# Designing a helical minibinder against bacterial xanthine dehydrogenase

The chosen site on bacterial xanthine dehydrogenase posed a mixed chemical problem. Loops rich in glycine and cysteine offered exposed backbone but few large side chains, while the neighbouring helices placed aromatic rings among charged groups. A 90-residue minibinder had to cover both surfaces. All structures and binding effects described here were predicted by a model, and none was measured experimentally.

Target sequence: MPDISLTINGILKNITIDGKESLLEILRERFELFGAKEGCGYGACGSCTVIVNGKATTACTVRGLKKLDGIDVLTIEGLNPADGSLHPIQECFIEAGAVQCGFCTPGFVLRLHALFTENPNADDELLKTELSKHICRCTGYEAIWQAALASREKYR

Starting binder sequence: GLPREYERLKELWVIFWDLVVEYFKEKERGNFSEIKKRAKRLLEDLAELFKKSKDRQLRRFVKDAIDNTLRLMRHMGVEDVDYEYYERLN

Computed backbone of the complex, before any changes:
């Protein structure tokens, strides 16, 4: 079984894989990083979103030796401040009423972090395009839009 | 197959977010006539996907998209839609 190396939240990991595991399975089952959620399994709902090589990516669709070896992964556990305080994007979501059950929130936070880190001046079209990659059952689109607009201001 | 059905849902969800942003741009002026037409078409396309779908999880995501579309349509004052019919889809 092939060995891979990947960096997770700044720490290099060496693991043996069977070639069928997704990044989502690796994060949750091997490393007990449960912030990335299992949703649809088809890259549609966005609940499994993490940052891979600086880009928001559905972890459930990242499979196989070629896609897994050498990647740099940031999960919500690695983004949250060590002192237990909220990330500014999480604060924006709470203040806008955009958090209900919290299932979708880690994916949104990471996607917006990746977007605004690369594009602090992202316009409304780009923001809308990124948000459309998430289907959230619990939280209304009004609150999510307002939270995203407020979050953008944290990176300007 | 199921992957293609999820791709269809993603396509329709992009349209939903286009409508959301247009709604916020136009809500101060109240000019929703074009957005209303597009929302009704989206609702029809989502309902078609729902009826064709056999997978329980996919049907749940599509139903959520329908409910969000109905909510947007209510905010715009769409009245010529059978809300109860779509709300009861199972």
């Amino acid at each position: 079984m092939p060995d891979i190396s990947l960096t997770i939240n700044g720490i290099l990991k060496n693991i043996t894989i069977d070639g069928k595991e997704s990044l989502l399975e690796i994060l949750r089952e091997r490393f007990e990083l449960f912030g990335a959620k299992e949703g649809c399994g088809y890259g549609a709902c966005g609940s499994c979103t993490v940052i891979v090589n600086g880009k928001a990516t559905t972890a459930c669709t990242v499979r196989g030796l070629k896609k897994l070896d050498g990647i740099d992964v940031l999960t919500i556990e690695g983004l949250n401040p060590a002192d237990g305080s909220l990330h500014p994007i999480q604060e924006c979501f709470i203040e806008a009423g955009a958090v209900q059950c919290g299932f979708c929130t880690p994916g949104f936070v990471l996607r917006l972090h990746a977007l605004f880190t690369e594009n602090p001046n992202a316009d409304d079209e780009l923001l809308k395009t990124e948000l459309s990659k998430h289907i959230c059952r619990c939280t209304g689109y009004e609150a999510i839009w307002q939270a995203a607009l407020a979050s953008r201001e944290k990176y300007r | 197959g199921l992957p293609r059905e999820y791709e269809r849902l993603k396509e329709l969800w992009v349209i939903f977010w286009d409508l959301v942003v247009e709604y916020f741009k136009e809500k101060e002026r109240g000019n929703f006539s074009e957005i209303k037409k597009r929302a009704k078409r989206l609702l029809e396309d989502l309902a078609e996907l729902f009826k064709k779908s056999k997978d329980r999880q996919l049907r749940r995501f599509v139903k959520d998209a329908i409910d969000n579309t109905l909510r947007l349509m209510r905010h715009m004052g769409v009245e010529d839609v059978d809300y109860e019919y779509y709300e009861r889809l199972n």

The binder met the site with helices 1 and 3. They lay across the target loops containing C40 to C45 and H134 to R137, and extended to the helical surface bearing K128, Y141, E142 and W145. Each trial was made on the best design so far and compared with it.

## The I135 and Y42 loops

Trial 1 changed W to Y at position 13 of helix 1, and the design ranked worse. The tryptophan had packed against target S132 and I135 and formed a hydrogen bond with the H134 backbone. Tyrosine touched H134 and I135 but lost that bond and the S132 contact. The indole probably combined a broad face with a well-placed donor in a way the phenol could not.

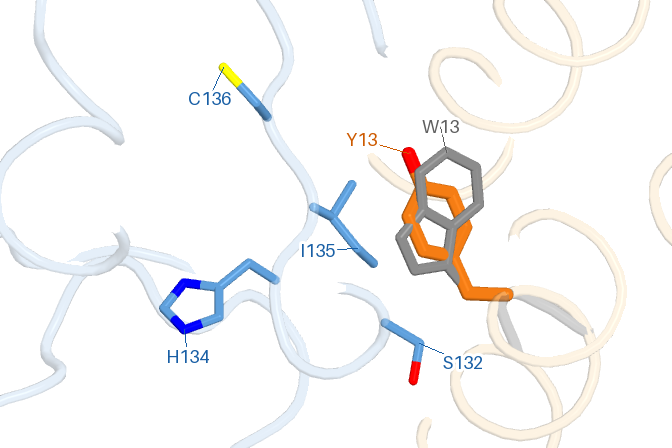
W to Y at position 13 near target S132, H134 and I135, with the old side chain in gray, the new one in orange and target residues in blue. Only one of the repeated predictions is pictured each time, with dashes for its possible hydrogen bonds; the text goes by what most predictions agree on, which may be fewer bonds.

In trial 2, P to E at position 3 raised computed binding. Both residues packed against target Y42, while new contacts appeared between binder K10 and target G43 and between binder F24 and target Y141. Glutamate formed no salt bridge, so the gain may have come from a subtle change in how the start of helix 1 sat. This edit was carried forward.

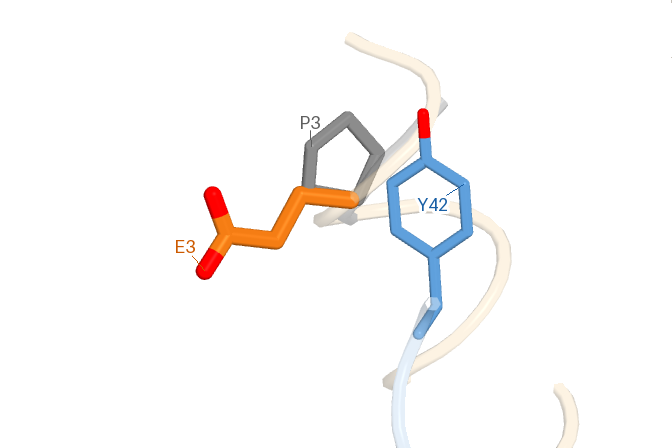
P to E at position 3 beside target Y42.

Trial 3 combined K to R at position 10, R to P at position 56 and Q to F at position 57, and was predicted to bind far worse. Binder R10 lost the lysine's contacts with target G43 and A44. Binder F57 only grazed target G39, giving up the glutamine's packing and backbone hydrogen bond at C40. Position 56 had no stable target contact in either form, although proline could have disturbed helix 3. The loss could not be assigned to one edit.

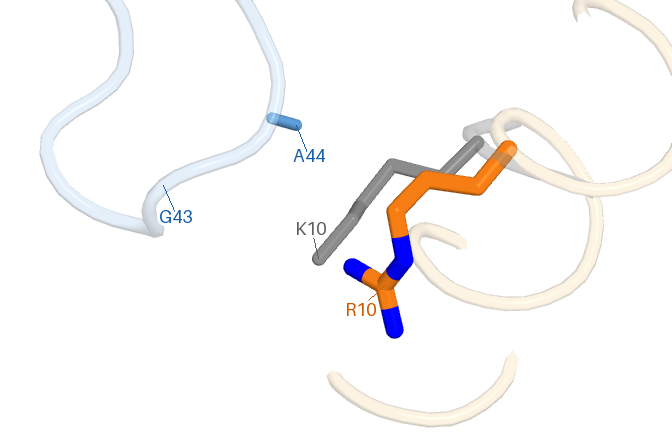
K to R at position 10 with target G43 and A44.

## E142 and the C40 loop

With R to V at position 71 in trial 4, computed binding fell sharply. The arginine in helix 3 had rested against target Y141 and E142 and formed a salt bridge with the latter. Valine kept only the Y141 contact. Lost reach and charge were plausible causes, as was valine's weaker preference for helices.

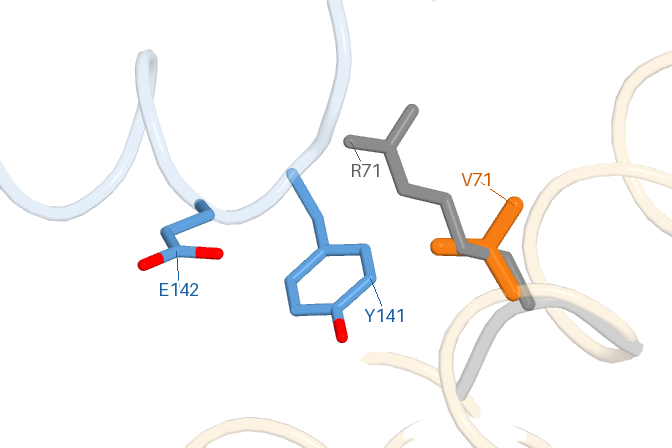
R to V at position 71 beside target Y141 and E142.

Trial 5 introduced Y to H at position 6, K to H at position 10 and Q to I at position 57. It ranked far worse. Binder H6 retained target Y42 but lost C40 and A44, and binder H10 left G43 and A44 to brush S132 and K133. Binder I57 packed against target C40 and Y42 without the hydrogen bond. Binder L58 now reached Y42 while L2 and E3 lost it, suggesting that this end of the interface had shifted.

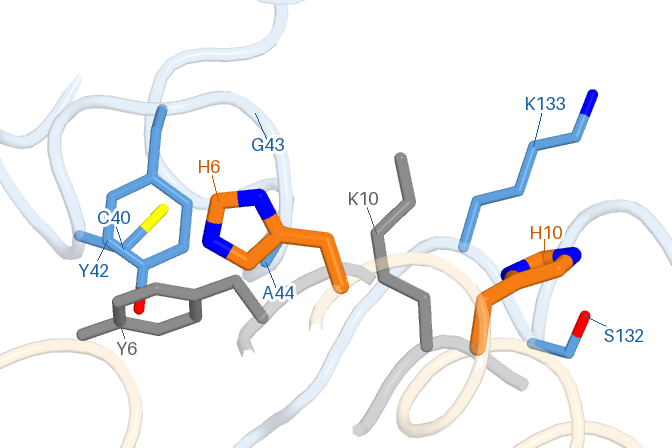
Y to H at position 6 and K to H at position 10, with target C40, Y42, G43, A44, S132 and K133.

## Around I135 and A44

The design ranked far worse in trial 6, after L to Y at position 9. Leucine had made a nonpolar contact with target I135. The variant could not be placed reliably on the target, so crowding by the larger ring remained only a possible explanation.

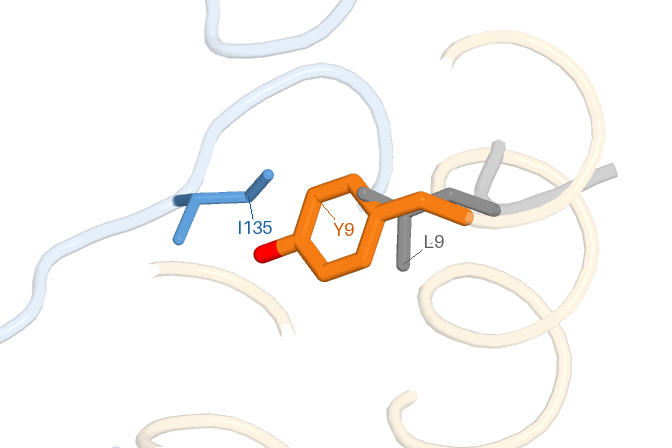
L to Y at position 9 near target I135.

Trial 7 made three edits in helix 3: Q to N at position 57, F to L at position 61 and D to E at position 64. Computed binding went down. The shorter N57 lost the hydrogen bond to target C40 and made only marginal contact with G39. Binder L61 kept the phenylalanine's partners, target C40, C45 and I135, while binder E64 touched target R137 without the former salt bridge. These edits preserved chemical class but apparently altered the fit, and their individual effects were unresolved.

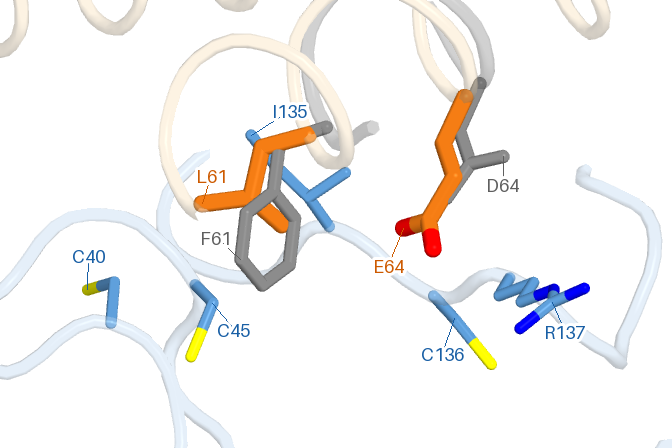
F to L at position 61 and D to E at position 64, with target C40, C45, I135 and R137.

In trial 8, K to I at position 10 was predicted to weaken binding greatly. Isoleucine kept target A44 but lost G43, and binder F61 gained a contact with target G39. A long, unbranched chain with a small polar tip may have suited this backbone-rich loop, a reading also consistent with the earlier arginine and histidine variants.

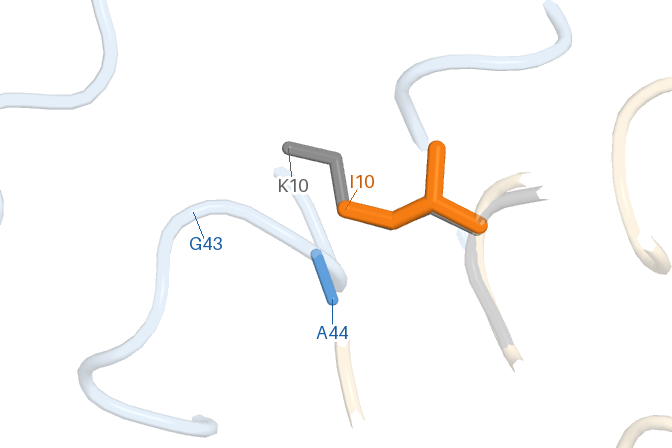
K to I at position 10 beside target G43 and A44.

## Helix 1 beside Y141 and S132

Trial 9, F to W at position 16, ranked far worse. Phenylalanine had packed against the ring of target Y141. With tryptophan, the model found no dependable arrangement of the complex. The indole may have been too large, but no reliable contacts were available to check this.

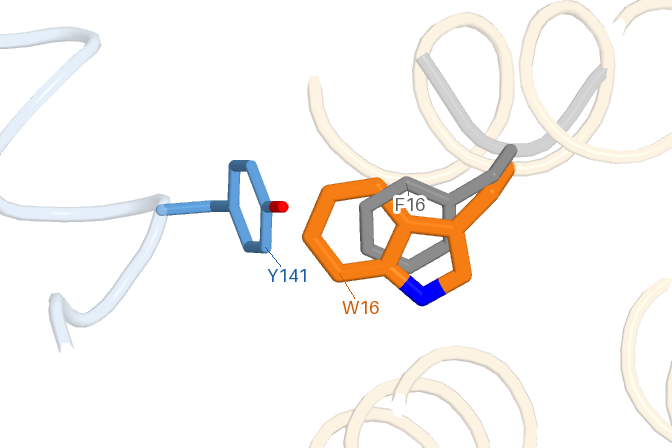
F to W at position 16 near target Y141.

Computed binding dropped steeply in trial 10, which changed V to S at position 14. Both side chains merely skimmed target S132, so the contacts did not explain the result.

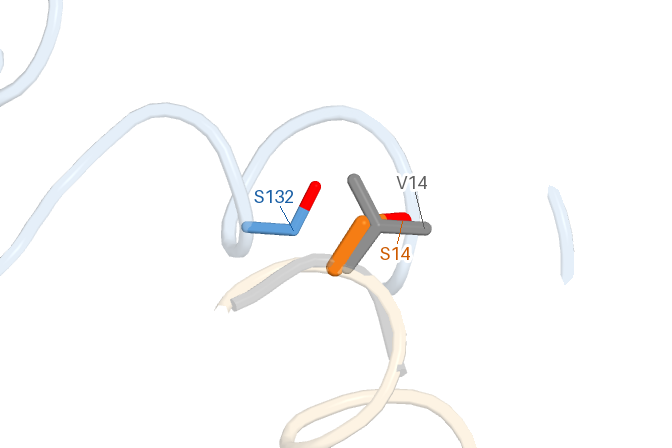
V to S at position 14 near target S132.

## The loop from C40 to C45

Trial 11 brought together Y to F at position 6, K to R at position 10 and F to L at position 61, and the variant was predicted to bind much worse. Binder F6 and L61 kept their predecessors' partners, but R10 scarcely reached target G43 and A44. Binder Q57 lost its hydrogen bond to target C40. New hydrogen bonds from binder N68, R71 and L72 to target C136, T139 and Y141, respectively, evidently did not compensate.

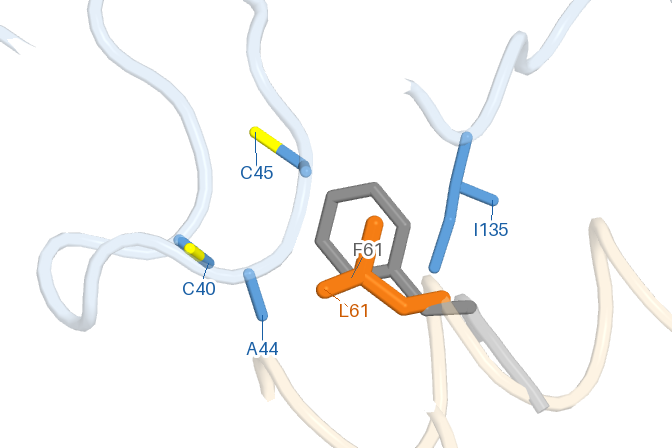
F to L at position 61 among target C40, A44, C45 and I135.

Trial 12 tested Y to M at position 6, D to E at position 18 and F to Y at position 61. It ranked far below the best design so far. Binder Y61 added a hydrogen bond to the target C40 backbone and packing against R137. However, binder M6 lost target C40, and binder E18 touched target K128 without the aspartate's salt bridge. The losses may have outweighed the gains, although no edit was isolated.

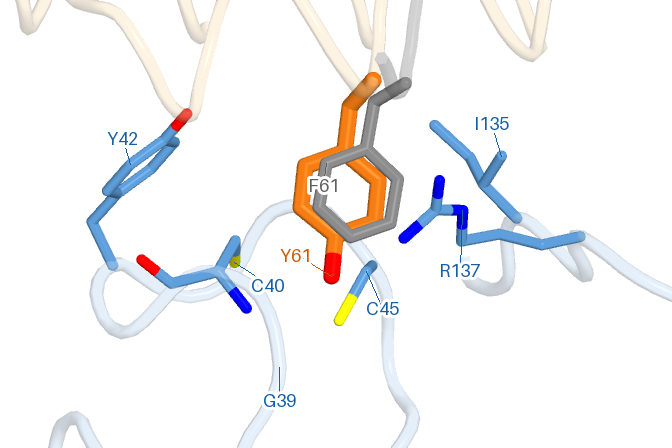
F to Y at position 61 with target C40, C45, I135 and R137.

Trial 13 made Y to F at position 6 alone, and computed binding went down substantially. The ring still packed against target C40, Y42 and A44. Elsewhere, the hydrogen bond from binder Q57 moved from target C40 to G39, and binder F24 lost target Y141. The missing hydroxyl had formed no apparent bond to the target, so the contacts did not clearly account for the drop. This edit may also have contributed to the result of trial 11.

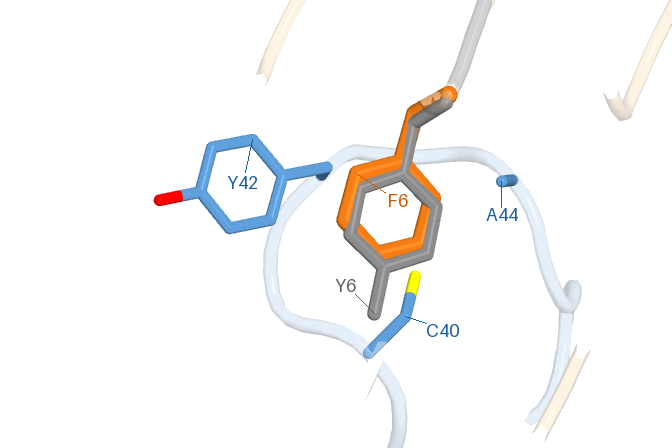
Y to F at position 6 against target C40, Y42 and A44.

## The W145 patch and the interface margins

F to R at position 24 left the design ranking far worse in trial 14. Phenylalanine had covered target Y141, E142 and W145, whereas arginine retained only W145 and formed no salt bridge with E142. The patch seemed to favor a wholly nonpolar ring. Farther away, binder Q57 no longer packed against target C40, and binder D64 lost its salt bridge to target R137.

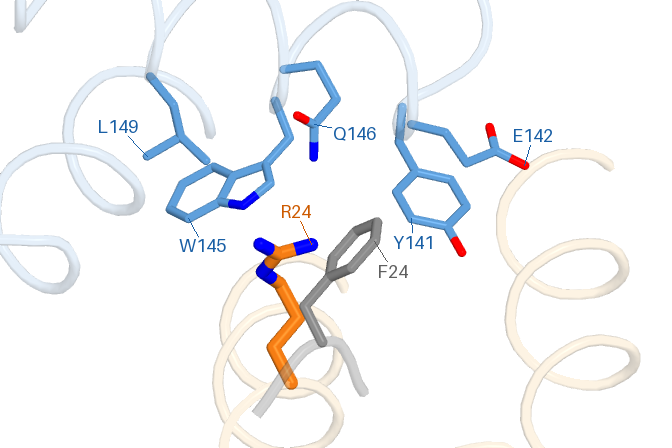
F to R at position 24 near target Y141, E142 and W145.

Trial 15 combined V to Q at position 21, F to Y at position 24 and Q to L at position 57. Predicted binding declined markedly. Binder Q21 gained a hydrogen bond to target E125 and kept K128 but left W145. Binder Y24, like the arginine before it, retained only W145, and L57 lost the hydrogen bond to target C40. Added polarity at the aromatic patch and lost polarity at the loop could both have contributed.

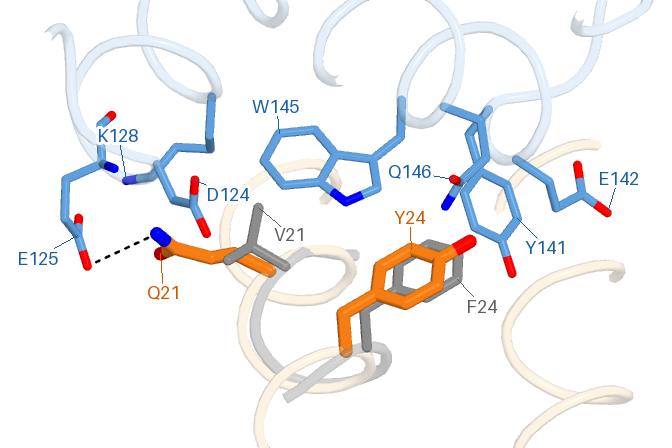
F to Y at position 24 and V to Q at position 21, with target E125, K128, Y141, E142 and W145.

In trial 16, L to S at position 2 gave a far worse ranking. Leucine had lain against target Y42, which serine hardly reached. Nonpolar cover for this ring probably helped to seat the start of helix 1.

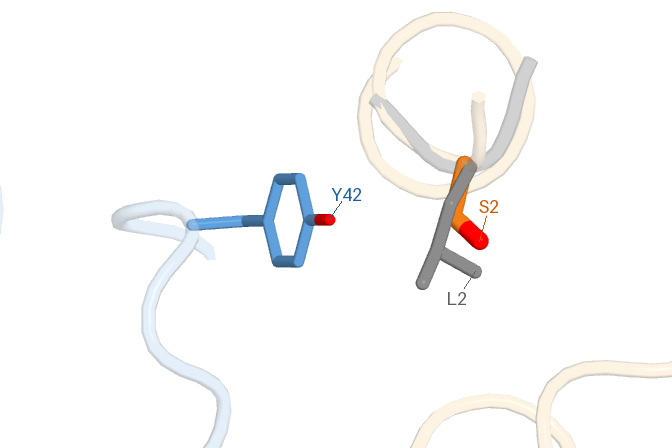
L to S at position 2 beside target Y42.

Trial 17 introduced D to S at position 18, D to Y at position 64 and H to D at position 75, and the design was predicted to bind better. Binder S18 replaced the salt bridge to target K128 with a hydrogen bond and removed a negative charge near target E125. Binder Y64 also gave up a salt bridge but packed against target R137, where an aromatic ring could suit the flat cationic group. Binder D75 kept the hydrogen bond to target Y141, despite bringing a like charge near E142. No edit could be credited alone, and all three were carried forward.

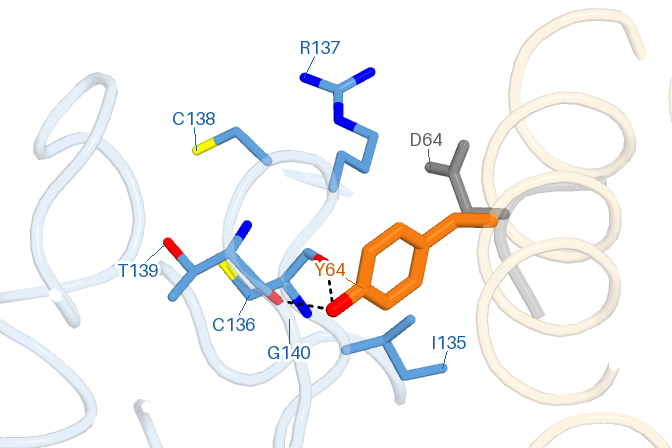
D to Y at position 64 beside target C136, R137 and C138.

## The resulting design

The best design overall came from trial 17 and differed from the start by E3, S18, Y64 and D75. It ranked far better than the starting design, and its interface was predicted with confidence.

Final binder sequence: GLEREYERLKELWVIFWSLVVEYFKEKERGNFSEIKKRAKRLLEDLAELFKKSKDRQLRRFVKYAIDNTLRLMRDMGVEDVDYEYYERLN

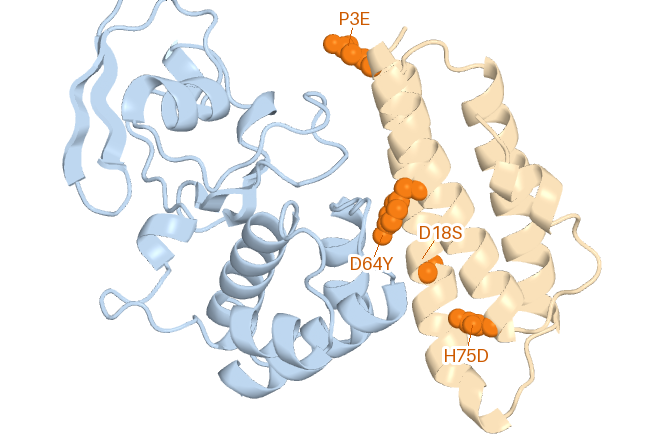
The final complex, with the target in pale blue, the binder in pale orange and side chains that differ from the start as orange spheres.

## What this target wants from a binder

The predictions favored closely fitted nonpolar and aromatic side chains along helix 1. Binder L2 and Y6 covered the target's Y42 loop, L9 and W13 met I135, and F16 and F24 met Y141. Binder W17, V20 and V21 completed the packing around target Y141 and W145, although only V21 was edited, and never alone. Glutamate was preferred to proline at position 3, and valine to serine at position 14.

For the target loops, the predictions favored keeping binder K10 against A44, Q57 bonded to the C40 backbone and F61 against C40, C45 and I135. Evidence for the last two came only from combined edits. Binder R71 was preferred to valine beside target Y141, though its salt bridge to E142 was absent from the final model. Binder S18, Y64 and D75 were favored as a set, so salt bridges to target K128 and R137 appeared dispensable.

The predictions argued against enlarging binder positions 9 and 16, shrinking positions 2 and 13, adding polarity at position 24 or removing the hydroxyl at position 6. Chemical similarity was a poor guide to which edits this site would tolerate, and extra hydrogen bonds did not guarantee better computed binding.